The starting design is a 68-residue minibinder that lays two helices against the 50S ribosomal protein L9 of Buchnera aphidicola.

Target sequence: MNVILLVSFKRLGLLGDIVKVKPGYARNFLFPKNIALPAFQENINYFENKKRILEEKISKALILAKLRAKEVKKFKNIVLFSKSGSNGKLFGSINSRDISRKFLELGINIKKSEIKLKNKVLKTVGEHFFIFKPHKEVSVQIKILIKSKENT

Starting design: EDYLSYIDPNASIEELKERVEYLKKELQRLAKENEGGDSKIFQEILEIIFVIRRLQKMIKEKEEEEAQ

The predicted pose of the binder on its target:
Amino acid sequence: MNVILLVSFKRLGLLGDIVKVKPGYARNFLFPKNIALPAFQENINYFENKKRILEEKISKALILAKLRAKEVKKFKNIVLFSKSGSNGKLFGSINSRDISRKFLELGINIKKSEIKLKNKVLKTVGEHFFIFKPHKEVSVQIKILIKSKENT
Amino acid sequence: EDYLSYIDPNASIEELKERVEYLKKELQRLAKENEGGDSKIFQEILEIIFVIRRLQKMIKEKEEEEAQ
Repeated sequence: MNVILLVSFKRLGLLGDIVKVKPGYARNFLFPKNIALPAFQENINYFENKKRILEEKISKALILAKLRAKEVKKFKNIVLFSKSGSNGKLFGSINSRDISRKFLELGINIKKSEIKLKNKVLKTVGEHFFIFKPHKEVSVQIKILIKSKENT
Repeated sequence: EDYLSYIDPNASIEELKERVEYLKKELQRLAKENEGGDSKIFQEILEIIFVIRRLQKMIKEKEEEEAQ
């Protein structure tokens, strides 16, 4: 009979392998000790289908996040304007919401939760960087430029 | 119970090995609970097996990269 291994068992195989064994060995040793489970054809088909679904789910989410990161990285010289003093300090600040709004104006929907700022806000003019993280395993660094807005 | 979250390609080899050992313990706990053949417990067992196999593959790939 076929069984699926719950542990790596040196002469039978690795955890998750489907192996053929004598039925008495399975029923009297493997099953009572939780070394294996029965792997009838229905169980084999169920396992292979579950495996395929899980693999597709992982790949699909990751691929989508990578595509979004590439799309965002295509934008060069993103410029935000804010009022500032002569010393280059902003009168207010620029946060993740402001960055998200700017990208939405450019036709790209980025959630503020996907934008990572070192100090949560930007307070000076000049070149700054933020991390766009659309997925746990996808991060890209994006450059933005903050320019002084005329005060009058 | 989100076992897919254990698949972290940025984790170190040591972290991945620790996750494998933790999941092996969970697998044995669930196998003991599955005396009546509960289909929900069986599905959870299959998901853990999938995650363990994926983590072991990742560990092997990372170890081969370091050996070069």

The binder's second helix supplies most of the interface. Its Phe42, Ile45, Leu46, Ile49 and Ile52 cover a largely hydrophobic patch that includes target Ile4, Leu15, Leu37 and Phe47, while its Arg53 pairs with target Asp17. The first helix rests on target Leu6, Leu15 and Asn34. All structures and binding effects described here are computed, not measured.

## Step 1: positions 7, 8, 27 and 31

Binder Ile7 and Asp8 graze target Ile58 and Lys136, respectively; Leu27 meets target Leu6 and Leu15, and Ala31 meets target Asn34. What happens with p.Ile7Thr, p.Asp8Phe, p.Leu27Ala and p.Ala31Met together?

The variant scores far below the starting design, which remains the current lead. No reliable pose emerges. Shortening Leu27 may remove useful packing, but no single substitution can be blamed.

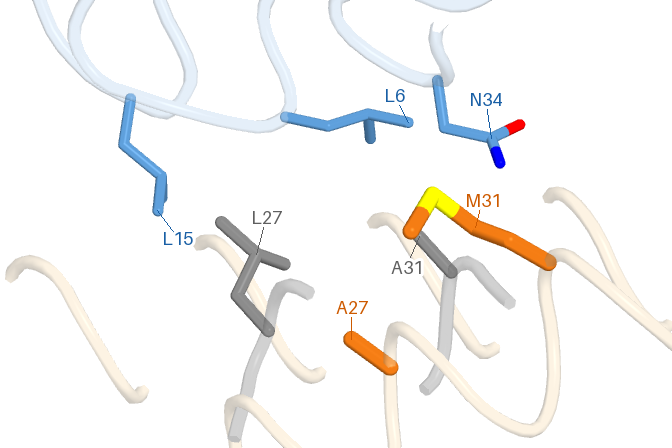
Substitutions p.Ala31Met and p.Leu27Ala, with old side chains gray, new ones orange, and target Leu6, Leu15 and Asn34 blue. Dashes in these pictures mark polar contacts in a single prediction; the text goes by what most predictions agree on, which may be fewer bonds.

## Step 2: position 49

Binder Ile49 nestles against target Ile4, Leu15 and Phe47. How does p.Ile49Phe fare?

It is expected to hurt badly. The binder cannot be placed with confidence, perhaps because the rigid ring is too bulky for this site.

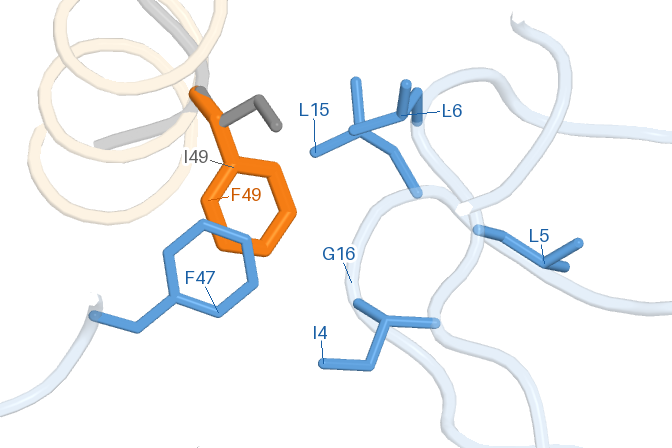
Substitution p.Ile49Phe among target Ile4, Leu15 and Phe47.

## Step 3: position 45

What follows from p.Ile45Tyr, where the binder's isoleucine rests on target Leu37?

The design scores below the current lead. Tyrosine still meets Leu37 but finds no new partner, so its shape may simply fit less well.

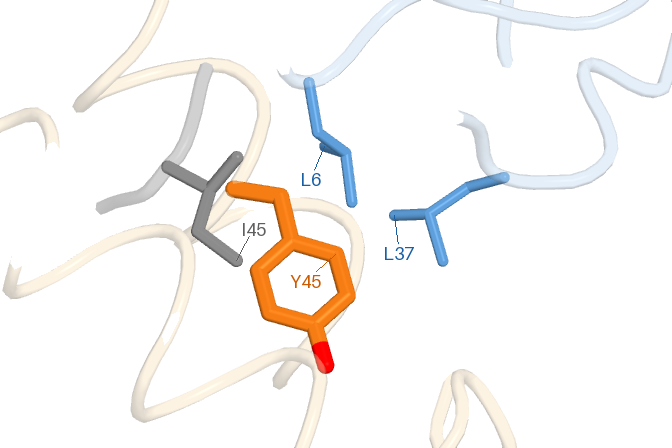
Substitution p.Ile45Tyr beside target Leu6 and Leu37.

## Step 4: position 5

Ser5, in a binder loop, has no lasting contact with the target. Does p.Ser5Glu matter?

It scores about level with the current lead and is not kept. Glutamate finds no steady partner either, which probably explains the tolerance.

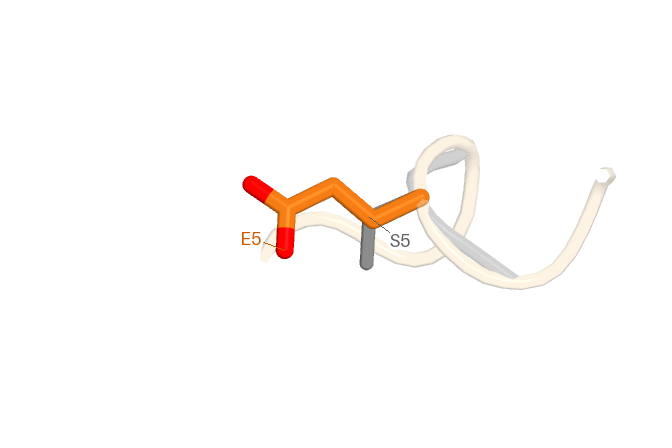
Substitution p.Ser5Glu, with the old binder overlaid on the new pose and no target residue near enough to draw.

## Step 5: position 47

Binder Glu47 brushes target Lys50 and Leu54. What does p.Glu47Leu do?

It is expected to make little difference and is set aside. Leucine only skims target Leu54, apparently too peripheral to bury much hydrophobic surface.

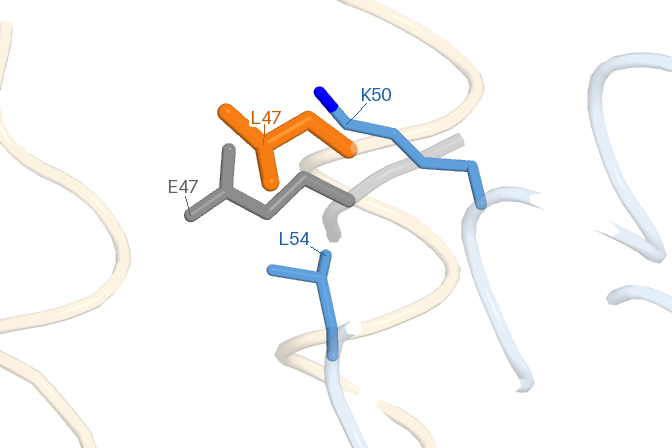
Substitution p.Glu47Leu near target Lys50 and Leu54.

## Step 6: position 27

Binder Leu27 lies against target Leu6 and Leu15. How does p.Leu27Lys compare?

It scores below the current lead. The pose becomes uncertain, plausibly because a charged group is costly to bury between two leucines.

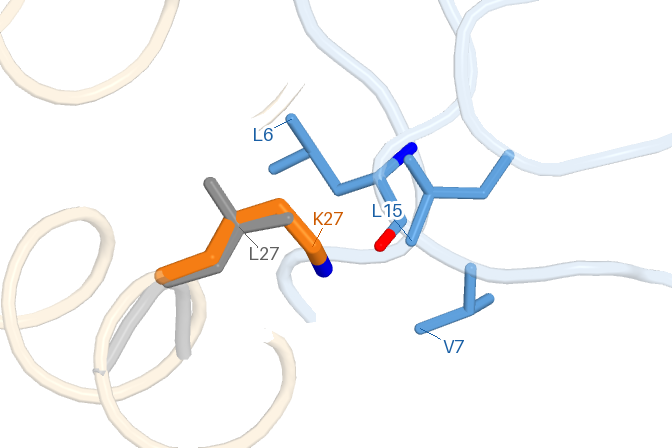
Substitution p.Leu27Lys, overlaid on the earlier pose, with target Leu6, Val7 and Leu15.

## Step 7: positions 7, 45, 46 and 47

Binder Ile7 grazes target Ile58, Ile45 meets target Leu37, Leu46 covers target Tyr46 and Phe47, and Glu47 brushes target Lys50 and Leu54. What comes of combining p.Ile7Tyr, p.Ile45Phe, p.Leu46Met and p.Glu47Asp?

The combination is expected to hurt. Met46 adds target Ile4 and Asp47 forms a salt bridge with target Lys50, but binder Phe50 loses target Ile58. Step 3 makes the ring at position 45 a suspect, though an unproven one.

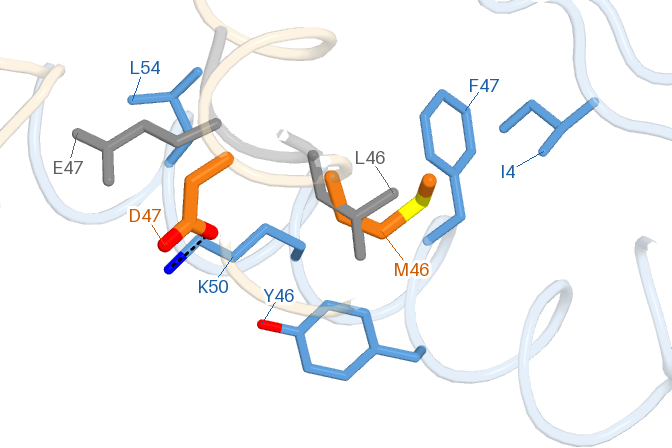
Substitutions p.Leu46Met and p.Glu47Asp with target Ile4, Tyr46, Phe47, Lys50 and Leu54.

## Step 8: position 24

Binder Lys24 leans on target Leu15. What is the effect of p.Lys24Asp?

The variant scores below the current lead. Aspartate just reaches target Leu6, and the first helix loses contacts with target Leu15 and Asn34, although the second gains some. Lysine's long hydrocarbon stem probably offers packing that aspartate cannot.

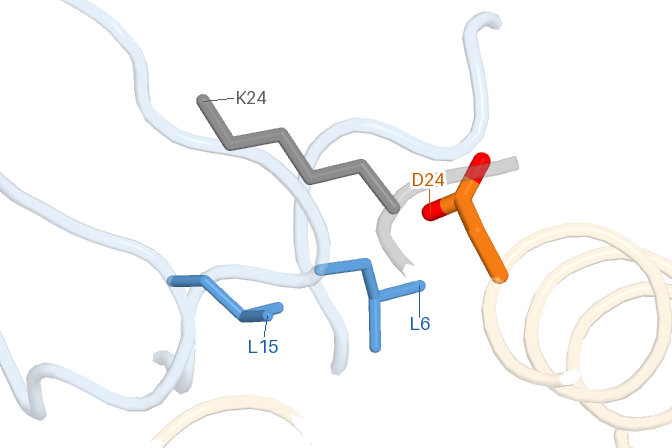
Substitution p.Lys24Asp near target Leu6 and Leu15.

## Step 9: position 50

Binder Phe50 spreads over Lys51, Leu54, Glu55 and Ile58 on a target helix. Where does p.Phe50Val leave the design?

It scores above the starting design and becomes the current lead. Valine sits among target Phe47, Lys50, Lys51 and Leu54. Binder Leu46, Arg53 and Arg54 gain packing against target Ile4, Gly16 and Leu54, respectively, while binder Gln28 loses its hydrogen bond to target Asn34. The smaller side chain may let the second helix settle closer.

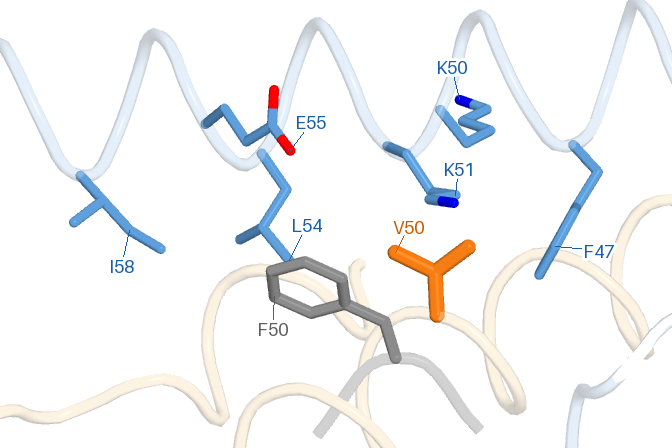
Substitution p.Phe50Val facing target Phe47, Lys50, Lys51, Leu54, Glu55 and Ile58.

## Step 10: position 54

Binder Arg54 now lies along target Leu54 and Ile58. What does p.Arg54Val bring?

This substitution is expected to hurt. Valine makes only glancing contact with Ile58, and binder Leu46 and Arg53 lose target Ile4 and Gly16, respectively. Arginine's reach seems to support the helix's new seating.

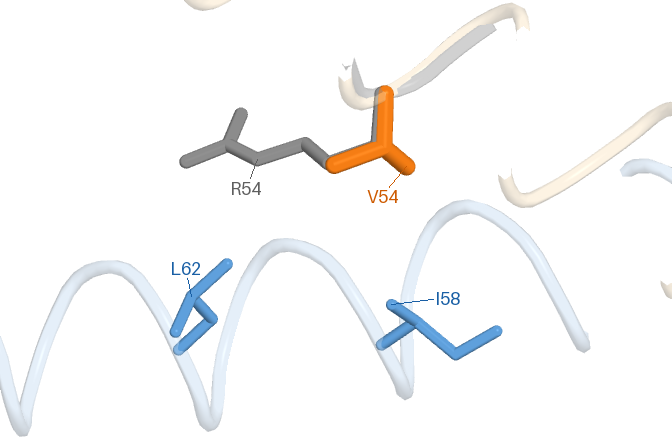
Substitution p.Arg54Val near target Ile58 and Leu62, with the old binder overlaid on the new pose.

## Step 11: position 45

With binder Ile45 still against target Leu37, how does p.Ile45His do?

Histidine scores below isoleucine. It retains Leu37, but binder Arg53 loses its hold on target Gly16. As with tyrosine, a flat ring appears less suitable than a branched aliphatic side chain.

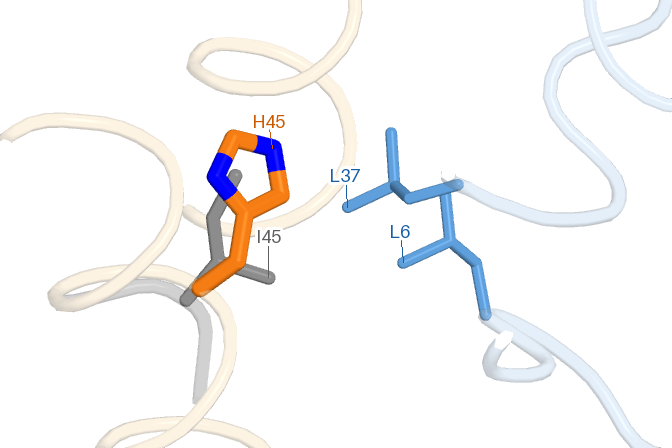
Substitution p.Ile45His beside target Leu6 and Leu37.

## Step 12: position 47

Binder Glu47 lightly touches target Lys50. What if p.Glu47Arg reverses its charge?

The two designs score about alike, and the current lead stays. Arginine hydrogen-bonds to target Tyr46 and lies against Lys50, while binder Leu4 loses target Leu54. Gains and losses may offset each other.

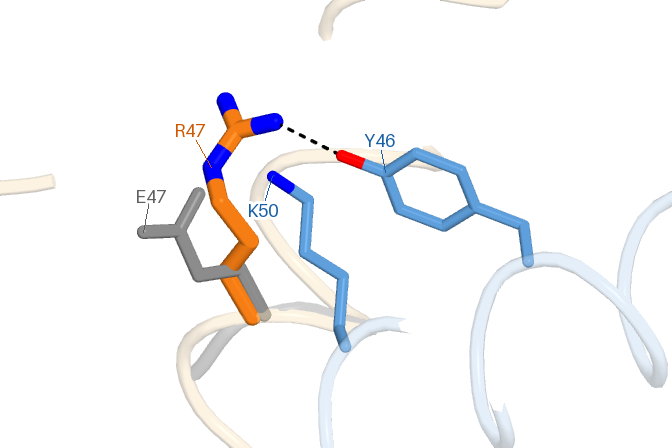
Substitution p.Glu47Arg with target Tyr46 and Lys50.

## Step 13: position 42

Binder Phe42 contacts target Leu37 and Asn43. What does adding a hydroxyl through p.Phe42Tyr do?

It is expected to help, and this variant becomes the current lead. Tyrosine keeps both contacts, meets target Pro38 and hydrogen-bonds to its backbone. Binder Glu47 and Arg54 also gain salt bridges with target Lys50 and Glu55, respectively. The hydroxyl likely anchors the ring without sacrificing its packing.

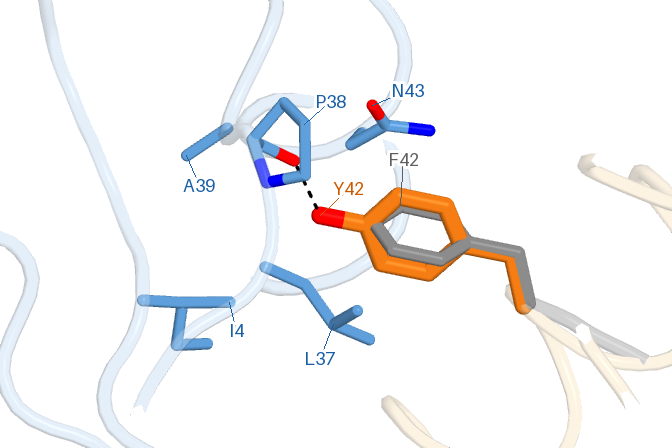
Substitution p.Phe42Tyr among target Leu37, Pro38 and Asn43.

## Step 14: positions 4, 7, 35 and 62

Binder Leu4 and Ile7 rest on target Leu54 and Ile58, respectively; binder Glu35 has no steady partner, and Lys62 sits near the like-charged target Lys136. How do p.Leu4Phe, p.Ile7Val, p.Glu35Pro and p.Lys62Tyr fare together?

The variant scores above the current lead and replaces it. Phe4 spans target Lys50, Ile53, Leu54 and Lys57, Val7 meets target Leu54 and Ile58, and Pro35 has no lasting contact. Tyr62 lies against target Lys136, whose backbone gains a hydrogen bond with binder Asn10. Broader packing and relief of charge repulsion may both contribute, but their shares cannot be separated.

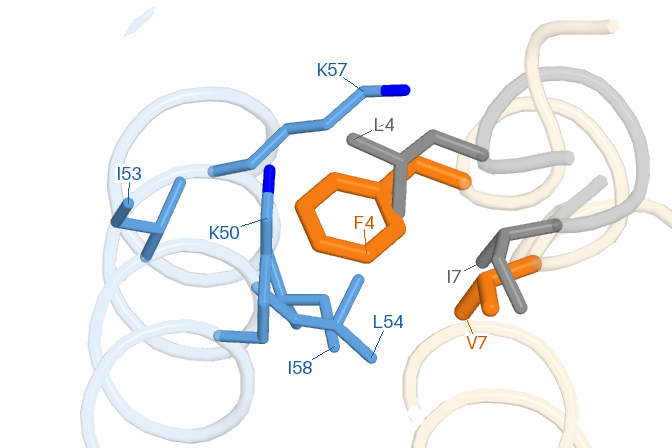
Substitutions p.Leu4Phe and p.Ile7Val along target Lys50, Ile53, Leu54, Lys57 and Ile58.

## Step 15: position 10

Given binder Asn10's hydrogen bond to the backbone of target Lys136, what does p.Asn10Ser change?

Little change is expected, and asparagine stays. Serine holds no steady contact, and binder Glu65 loses its salt bridge to Lys136, suggesting that these polar links contribute little.

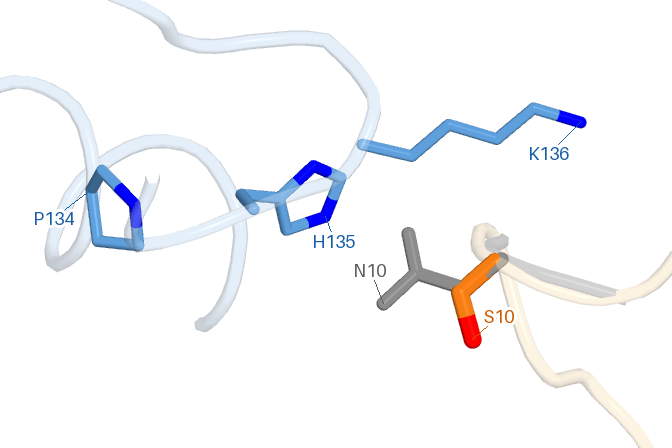
Substitution p.Asn10Ser near target Pro134, His135 and Lys136.

## Step 16: position 49

Binder Ile49 still sits among target Ile4, Leu15 and Phe47. What results from p.Ile49Asp?

It scores far below the current lead. No dependable pose is found, probably because a carboxylate would have to shed its water in a hydrophobic site.

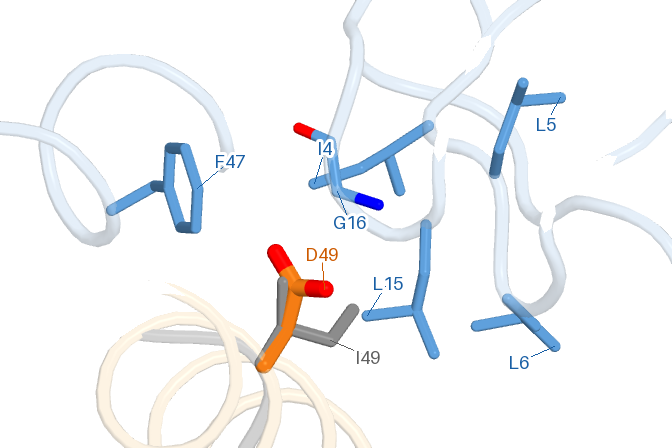
Substitution p.Ile49Asp, overlaid on the earlier pose, with target Ile4, Leu15 and Phe47.

## Step 17: position 46

Binder Leu46 touches target Ile4, Asn43, Tyr46 and Phe47. How does the design respond to p.Leu46Ala?

The substitution is expected to hurt. Alanine keeps target Tyr46 and Phe47 but falls short of Ile4 and Asn43, likely leaving a gap.

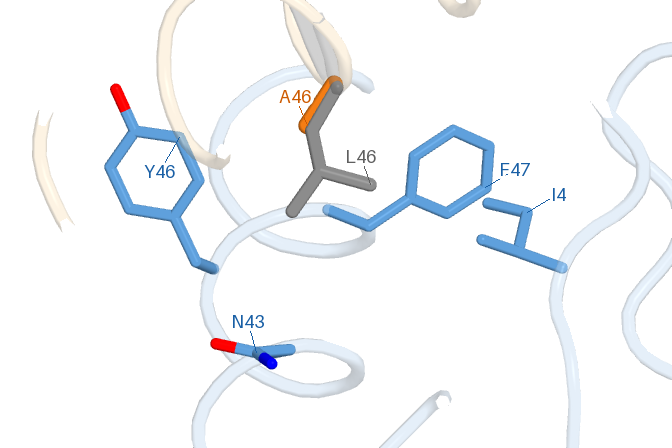
Substitution p.Leu46Ala facing target Ile4, Asn43, Tyr46 and Phe47.

## Step 18: position 46

What about p.Leu46Phe, replacing the same leucine among target Ile4, Asn43, Tyr46 and Phe47?

It scores on a par with the current lead and is not adopted. Phenylalanine retains those partners and adds target Ala39, so the site seems to accept extra bulk without rewarding it.

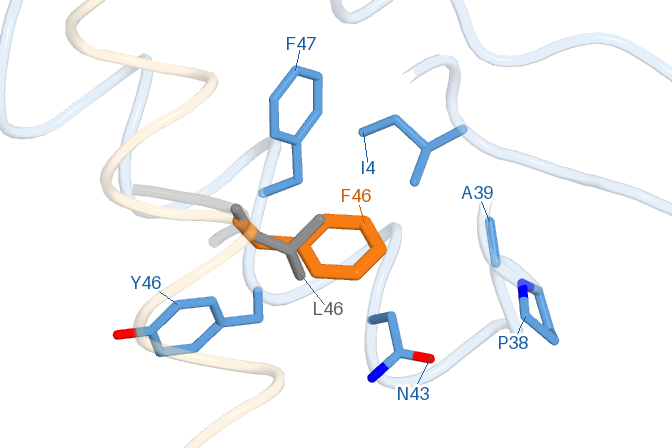
Substitution p.Leu46Phe with target Ile4, Ala39, Asn43, Tyr46 and Phe47.

## The resulting design

The best design comes from step 14 and scores far above the start, with a confidently predicted interface. It carries p.Leu4Phe, p.Ile7Val, p.Glu35Pro, p.Phe42Tyr, p.Phe50Val and p.Lys62Tyr.

Final sequence: EDYFSYVDPNASIEELKERVEYLKKELQRLAKENPGGDSKIYQEILEIIVVIRRLQKMIKEYEEEEAQ

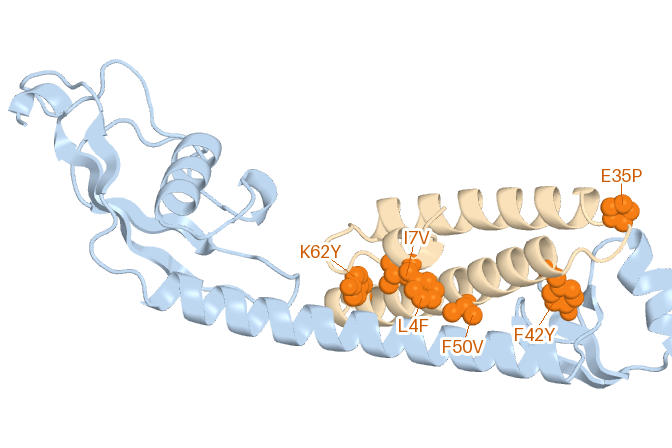
The final complex, with the target pale blue, the binder pale orange and side chains that differ from the start as orange spheres.

The predictions favor a binder helix fitted closely to target Ile4, Leu15, Leu37 and Phe47. On the binder, that means isoleucine at 45 and 49, leucine or phenylalanine at 46, a compact valine at 50, and tyrosine at 42 to reach the target backbone. Long side chains are preferred at 24 and 54, and leucine at 27. Binder Arg53 pairs with target Asp17, though no step tests it, and aromatic residues at 4 and 62 are favored only as part of a group. Positions 5, 10 and 47 tolerate the single substitutions tried.

The predictions argue against lysine at 27, rings at 45, and short side chains at 24, 46 or 54. Above all, they disfavor a negative charge or an aromatic ring at 49.